Q: What is the target?

A: An NAD(P)-dependent oxidoreductase from Veillonella, possibly a single domain of it.

Target sequence: ELTQFDVVVNATSAFTPDMYHLPADLTLLLVKALANTNTRLIAIGGAGSLYVDEDHTVELNDTPEFPPEFLVRSKTHGKSDDILRKFSNVDWTMFTPPPILDAEGPESNDYILGNENVILNKEGKPYLSYATFAQILVDEINNHKFGRQRFTAVQN

The starting minibinder: MTKEELIKLFEDIFKEIGVPDNLGVTLDDLENKDPDAAIFIIAIKVKDDTFDAEVSETEDEVKELIN

Modelled complex:
Amino acid sequence: ELTQFDVVVNATSAFTPDMYHLPADLTLLLVKALANTNTRLIAIGGAGSLYVDEDHTVELNDTPEFPPEFLVRSKTHGKSDDILRKFSNVDWTMFTPPPILDAEGPESNDYILGNENVILNKEGKPYLSYATFAQILVDEINNHKFGRQRFTAVQN
Amino acid sequence: MTKEELIKLFEDIFKEIGVPDNLGVTLDDLENKDPDAAIFIIAIKVKDDTFDAEVSETEDEVKELIN
């Protein structure tokens, strides 16, 4: 059923603690369905799973500045990332936005792409608008630049 | 749909459900959401310059999409 499509995007959010498991549960369903197929899976990640060190041992949500009230949600959402990384037979991409997302900010072609680490724009801010986020996502659907990779973005 | 229409679809989805770990919102904003979670699984067929998209918003719809 899914194999008739070229790309599947998982944009699932959980808002209360008893649902925090849902993104990972759906990720597991999708990777099982897409294993050994040509259909891509793009998952929207949470910024808490981006690394802050070059050795990739400290996530943003491991740092003291990460709000403790978001920690359980962030770590639970990150189980989706862990699932994806274990499947070499799924064509997955993780698009992980930066920690400051602005629902009302402008669309811009002036953005910077990154991979596993938190990155900053020219003003030193890890900022992206939803409009630019959506633009970059659709560009990745067309361009297939980050097969079996995680990427992130910030805009100036 | 066109590329511009698909971009708008995703922007509207993100505005409706938020994005995980957006530190620009408060925990109260998240916990006051109704419903308790939002599912958007978007299956896309890419055709030359256009897109066909099928949106699943419930666990039952996702299960039917997979089958």

Q: Where does it sit?

A: Along the target's strand from D6 to N10, the loop after it, and neighboring helices bearing L26 and V138. All structures and outcomes here are model predictions, untested by experiment. Swaps are in the binder, and each variant is compared with the parent, the best design so far.

Q: I'm tempted to drop V to T at position 25 with L to A at position 30. V25 grazes target F70, while L30 rests on F70 and R73. Would I miss a better binder?

A: No, predicted binding is about the same. T25 still grazes F70, and A30 only brushes target F15 and R73, so leucine's bulk seems dispensable.

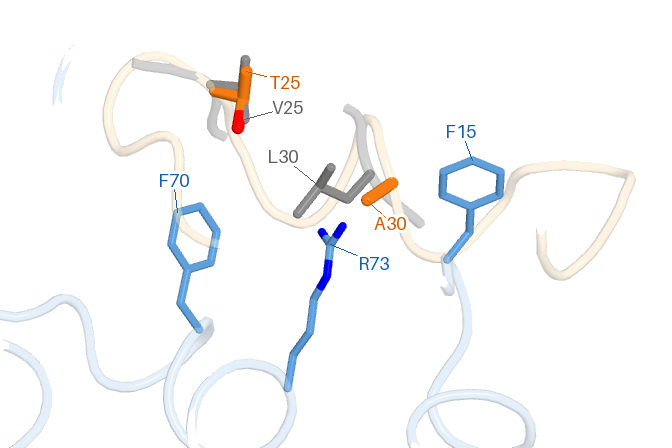
Binder positions 25 (V to T) and 30 (L to A) near target F15, F70 and R73, with old side chains gray, new ones orange and target residues blue. Here and below, any dashes link polar atoms that lie close in one sampled model; a bond that most other predictions lack is treated as absent in the text.

Q: I17 touches target A11 and S13; F40 touches A11 and bonds to its backbone. True or false: I to T at position 17 with F to R at position 40 boosts affinity.

A: True, predicted affinity rises, and this becomes the parent. T17 skims target S13 and F15, while R40 keeps the A11 contacts and adds a backbone hydrogen bond to T12. Polar residues may suit this loop, though neither swap is isolated.

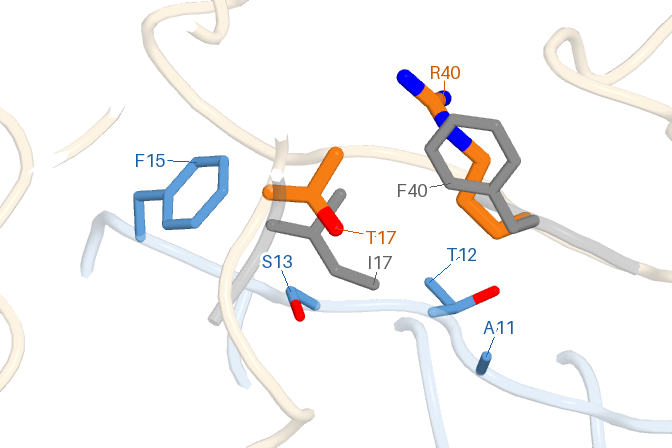
I to T at 17 and F to R at 40, beside target A11, T12, S13 and F15.

Q: In helix 2, E31 has no steady contact and D34 grazes target F15. Does E to R at position 31 with D to H at position 34 improve recognition?

A: No, predicted recognition is unaffected. H34 settles against F15, apparently to little benefit, and R31 finds no lasting partner.

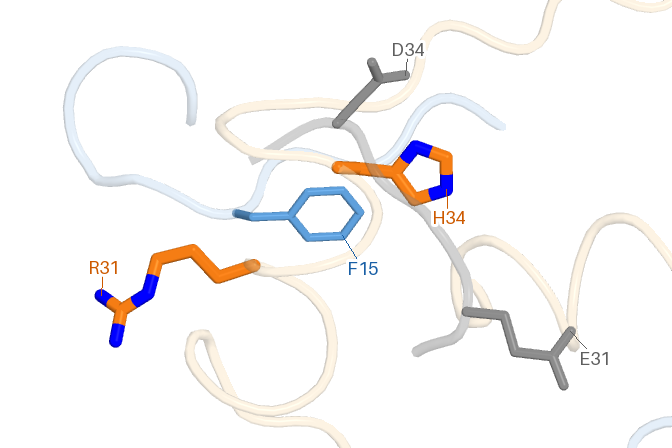
E to R at 31 and D to H at 34, with target F15.

Q: L27 leans on target F15, and V62 brushes target L26 and L29. Does L to I at position 27 with V to H at position 62 damage the interface?

A: Yes, predicted binding suffers. Neither new residue holds a contact. Isoleucine's branching may fit poorly, or polar histidine may be unwelcome near the leucines.

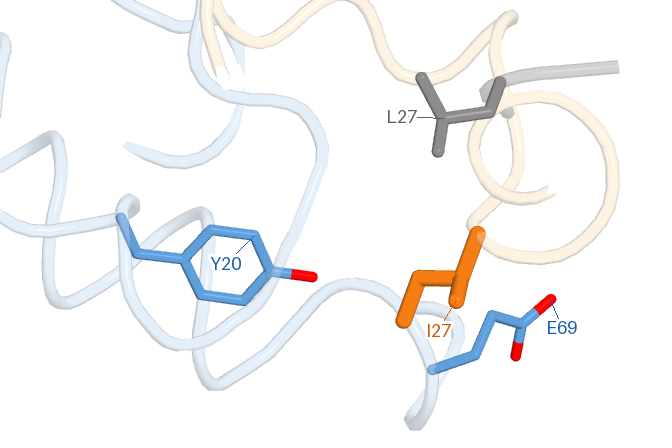
L to I at 27, with the old binder overlaid on the new pose, and target Y20 and E69.

Q: I39 touches target L22 and L26; I42 lies against target V9, pairing with its backbone. What is the net effect of I to A at position 39 with I to R at position 42?

A: A large predicted loss. A39 touches target A14 and M19 instead, and R42 bonds to the backbone of A11 and T12. The strand appears to slip out of register, perhaps for lack of its hydrophobic anchors.

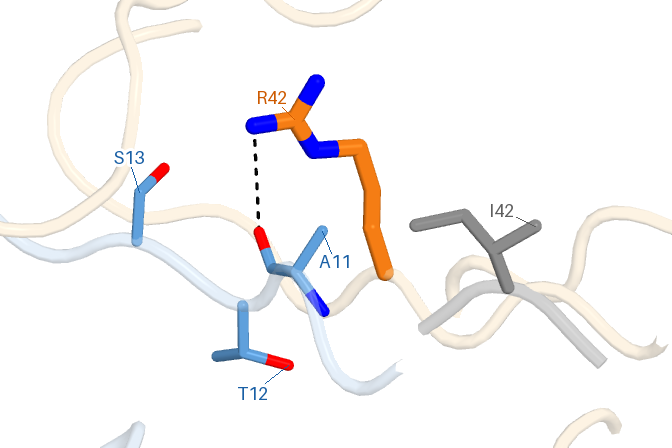
I to R at 42, with the old binder overlaid on the new pose, and target A11, T12 and S13.

Q: F14 nestles among target I44, Y130, F133, A134 and L137, and K45 touches target F5. Could F to N at position 14 with K to E at position 45 boost binding?

A: No, modelled binding stays level. N14 keeps only Y130, and E45 skims target Q4, F5 and D6. New backbone hydrogen bonds from binder T17 and G18 may compensate.

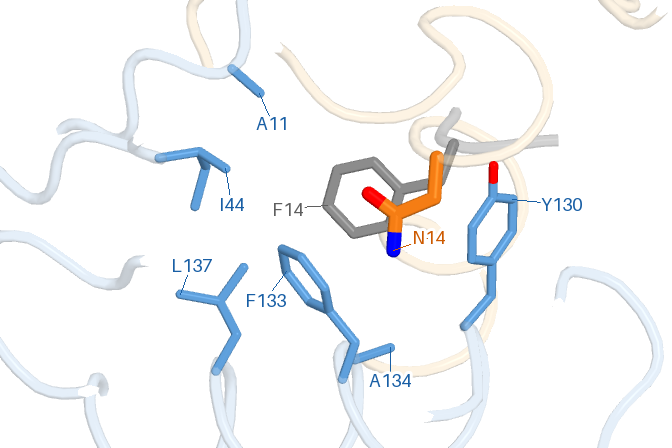
F to N at 14, among target A11, I44, Y130, F133, A134 and L137.

Q: L30 touches target F15, and I41 touches target N10 and L30. Would skipping L to I at position 30 with I to V at position 41 mean missing a better binder?

A: No, it is predicted to bind about the same. I30 keeps F15, and V41 keeps target L30 but not N10. Both swaps preserve hydrophobic character, which probably suffices.

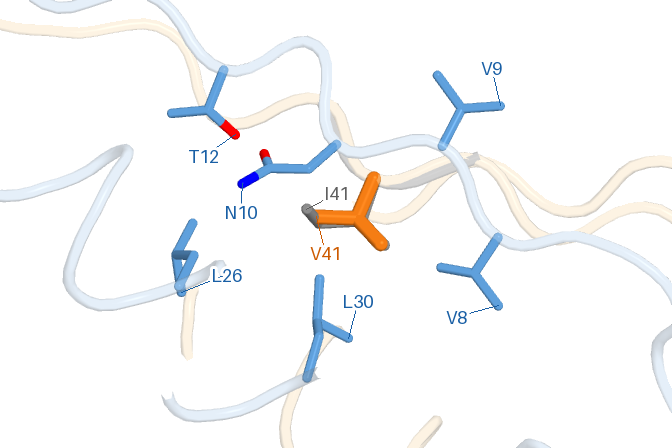
I to V at 41, near target V8, V9, N10, T12, L26 and L30.

Q: I7 meets target A134, Q135 and V138; binder I44 touches target I141 and pairs with D6 and V7. True or false: I to F at position 7 with I to L at position 44 raises affinity.

A: False; computed affinity stays level. F7 trades V138 for target E107 and A131, and L44 keeps the pairing while adding side-chain contact with V7. Both sites seem to accept other hydrophobic shapes.

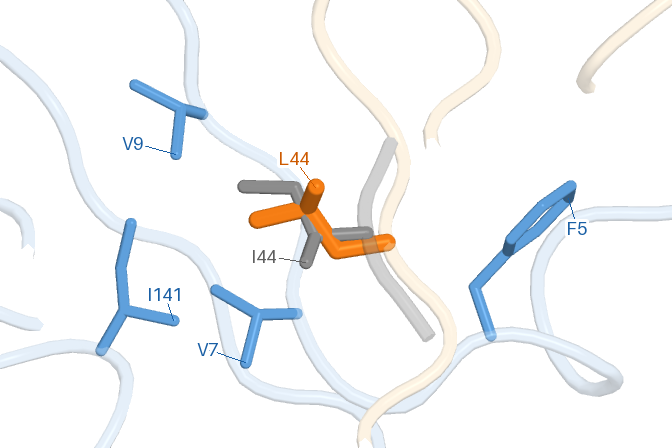
I to L at 44, beside target F5, V7, V9 and I141.

Q: F14 occupies its hydrophobic pocket, and E64 grazes target E1. Does F to H at position 14 with E to D at position 64 improve recognition?

A: No, modelled recognition is unchanged. H14 touches target A11 and F133, and D64 has no steady partner. The pocket apparently tolerates a neutral polar residue.

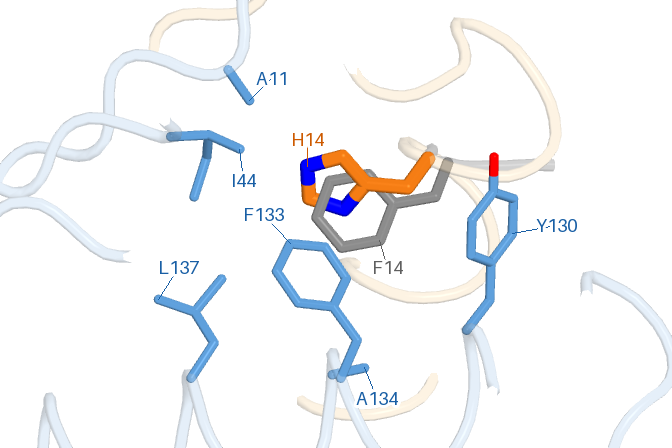
F to H at 14, among target A11, I44, Y130, F133, A134 and L137.

Q: E31 lacks a steady contact, and I41 touches target N10 and L30. Does combining E to R at position 31 with I to V at position 41 harm the interface?

A: No, predicted binding benefits, making this the new parent. R31 now lies against target F15 and T16, and V41 keeps target L30. Arginine can sit favorably on an aromatic ring, but each swap appeared earlier in a neutral pair, so the gain may need both.

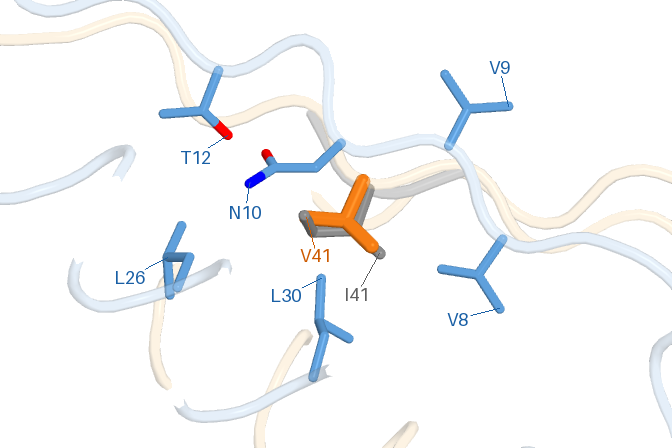
I to V at 41, with target V8, V9, N10, T12, L26 and L30.

Q: F14 now contacts target I44, Y130, F133 and A134, and E16 brushes target F15. What is the net effect of F to K at position 14 with E to S at position 16?

A: A predicted loss. K14 touches target L101, Y130 and F133, while S16 still brushes F15. A charge may cost more in this pocket than asparagine or histidine does, though serine could also weaken the helix.

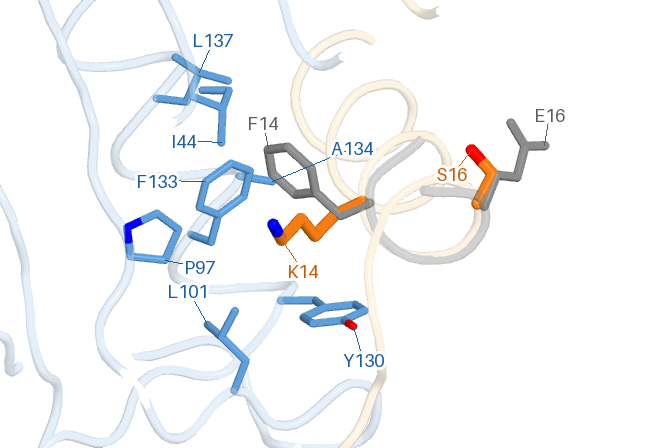
F to K at 14 and E to S at 16, near target I44, L101, Y130 and F133.

Q: F10 sits among target V9, A134, L137, V138 and I141, and L23 against target F66, P67 and F70. Could F to R at position 10 with L to E at position 23 strengthen binding?

A: No, predicted binding falls sharply. Neither new residue holds a contact, the pose shifts, and binder K3 loses its salt bridge to target D139. Both hydrophobic patches probably resist burying a charge.

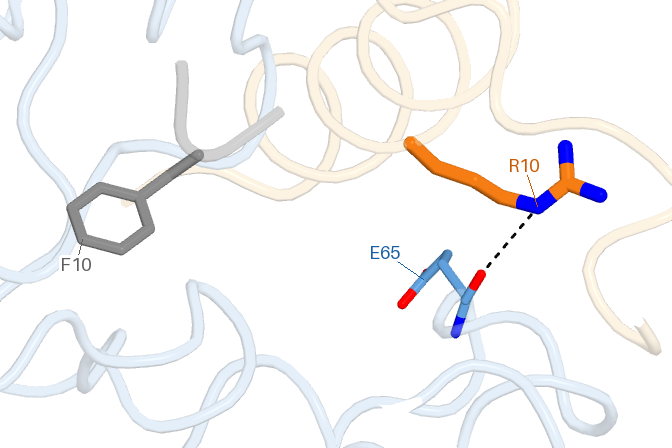
F to R at 10, with the old binder overlaid on the new pose, and target E65.

Q: E11 rests on target Y130 and A131, and V62 skims target L26 and L29. Would dropping E to D at position 11 with V to A at position 62 cost me a better binder?

A: No, drop it; predicted binding declines. D11 only grazes target Y130, A131 and A134, and A62 loses touch. Both side chains may be too short.

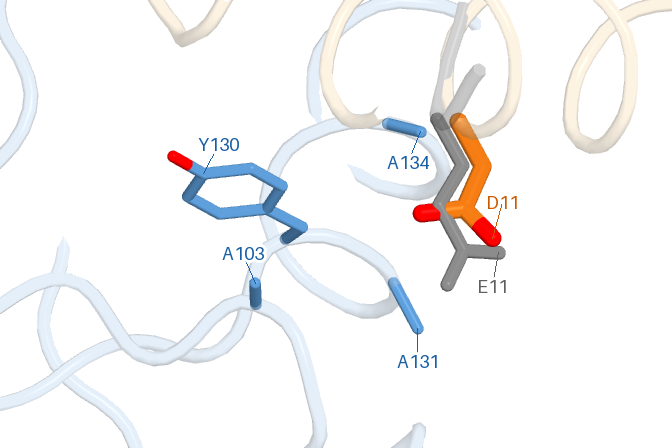
E to D at 11, near target A103, Y130, A131 and A134.

Q: R31 lies on target F15 and T16, and R40 bonds through the backbone to target A11 and T12. True or false: R to E at position 31 with R to K at position 40 raises affinity.

A: False; computed affinity goes down. E31 makes only glancing contact, while K40 keeps arginine's bonds. That points tentatively to position 31.

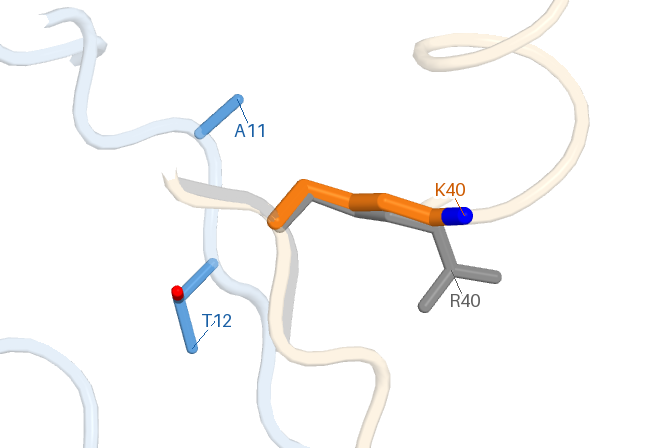
R to K at 40, beside target A11 and T12.

Q: L23 touches target F66, P67 and F70, and F51 touches target N142. Does L to V at position 23 with F to L at position 51 improve recognition?

A: No, predicted recognition worsens. V23 keeps only F66, and L51 skims target V138, I141 and N142. The smaller side chains probably cover these surfaces less well.

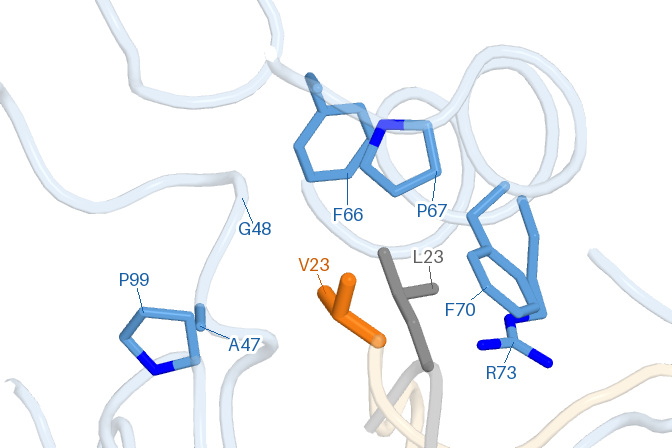
L to V at 23, near target F66, P67 and F70.

Q: R40 holds target A11 and T12, and V62 brushes target L26 and L29. Does R to Q at position 40 with V to A at position 62 damage the interface?

A: Yes, predicted binding suffers badly. Q40 keeps the backbone bonds, and A62 again loses contact. The earlier A62 variant loses less, hinting that arginine matters, though the contacts don't show why.

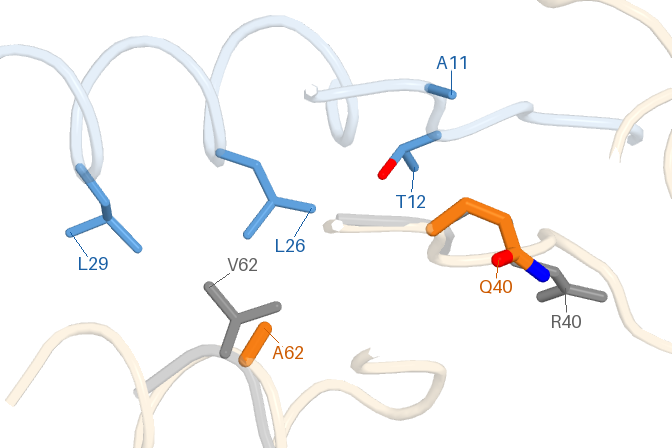
R to Q at 40 and V to A at 62, with target A11, T12, L26 and L29.

Q: F10 spans target V9, A134, L137, V138 and I141, and A43 touches target F5. What is the net effect of F to L at position 10 with A to S at position 43?

A: A loss in modelled binding. L10 retains only L137, while S43 still touches F5. Leucine probably underfills the pocket, although serine may contribute.

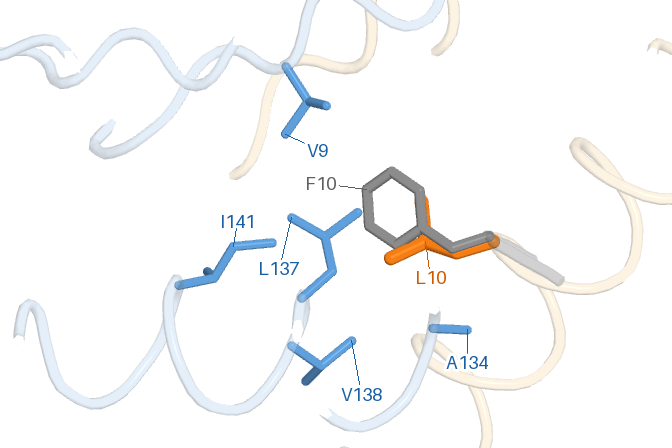
F to L at 10, among target V9, A134, L137, V138 and I141.

Q: Which design comes out best?

A: The one carrying T17, R31, R40 and V41, predicted to bind better than the start: MTKEELIKLFEDIFKETGVPDNLGVTLDDLRNKDPDAAIRVIAIKVKDDTFDAEVSETEDEVKELIN

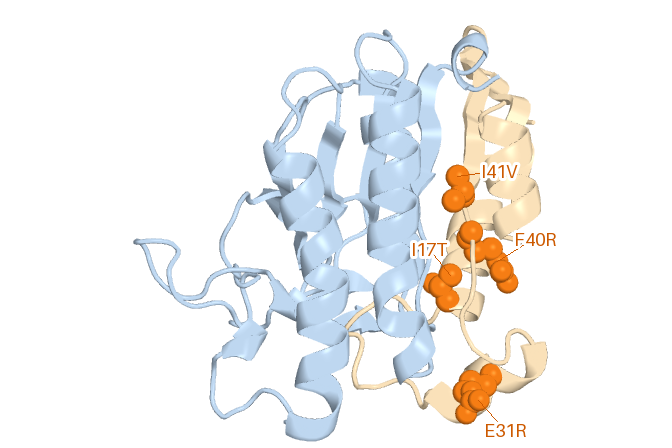
The final complex, with the target pale blue, the binder pale orange and side chains that differ from the start as orange spheres.

Q: What does this target want from a binder?

A: The predictions favor backbone pairing along target D6 to T16, with hydrophobic anchors at binder positions 39 and 42. They favor a large aromatic at 10 for the pocket around target L137, and leucine at 23 against target F66, P67 and F70. Arginine is preferred at 40, and at 31 alongside valine at 41. Positions 7, 30 and 44 accept other hydrophobic residues, and 14 tolerates neutral polar ones.

Avoid charges at 10, 14, 23 and 42, shorter side chains at 10, 11, 23 and 39, and replacing V62. Since swaps come in pairs, each single-position preference remains an inference.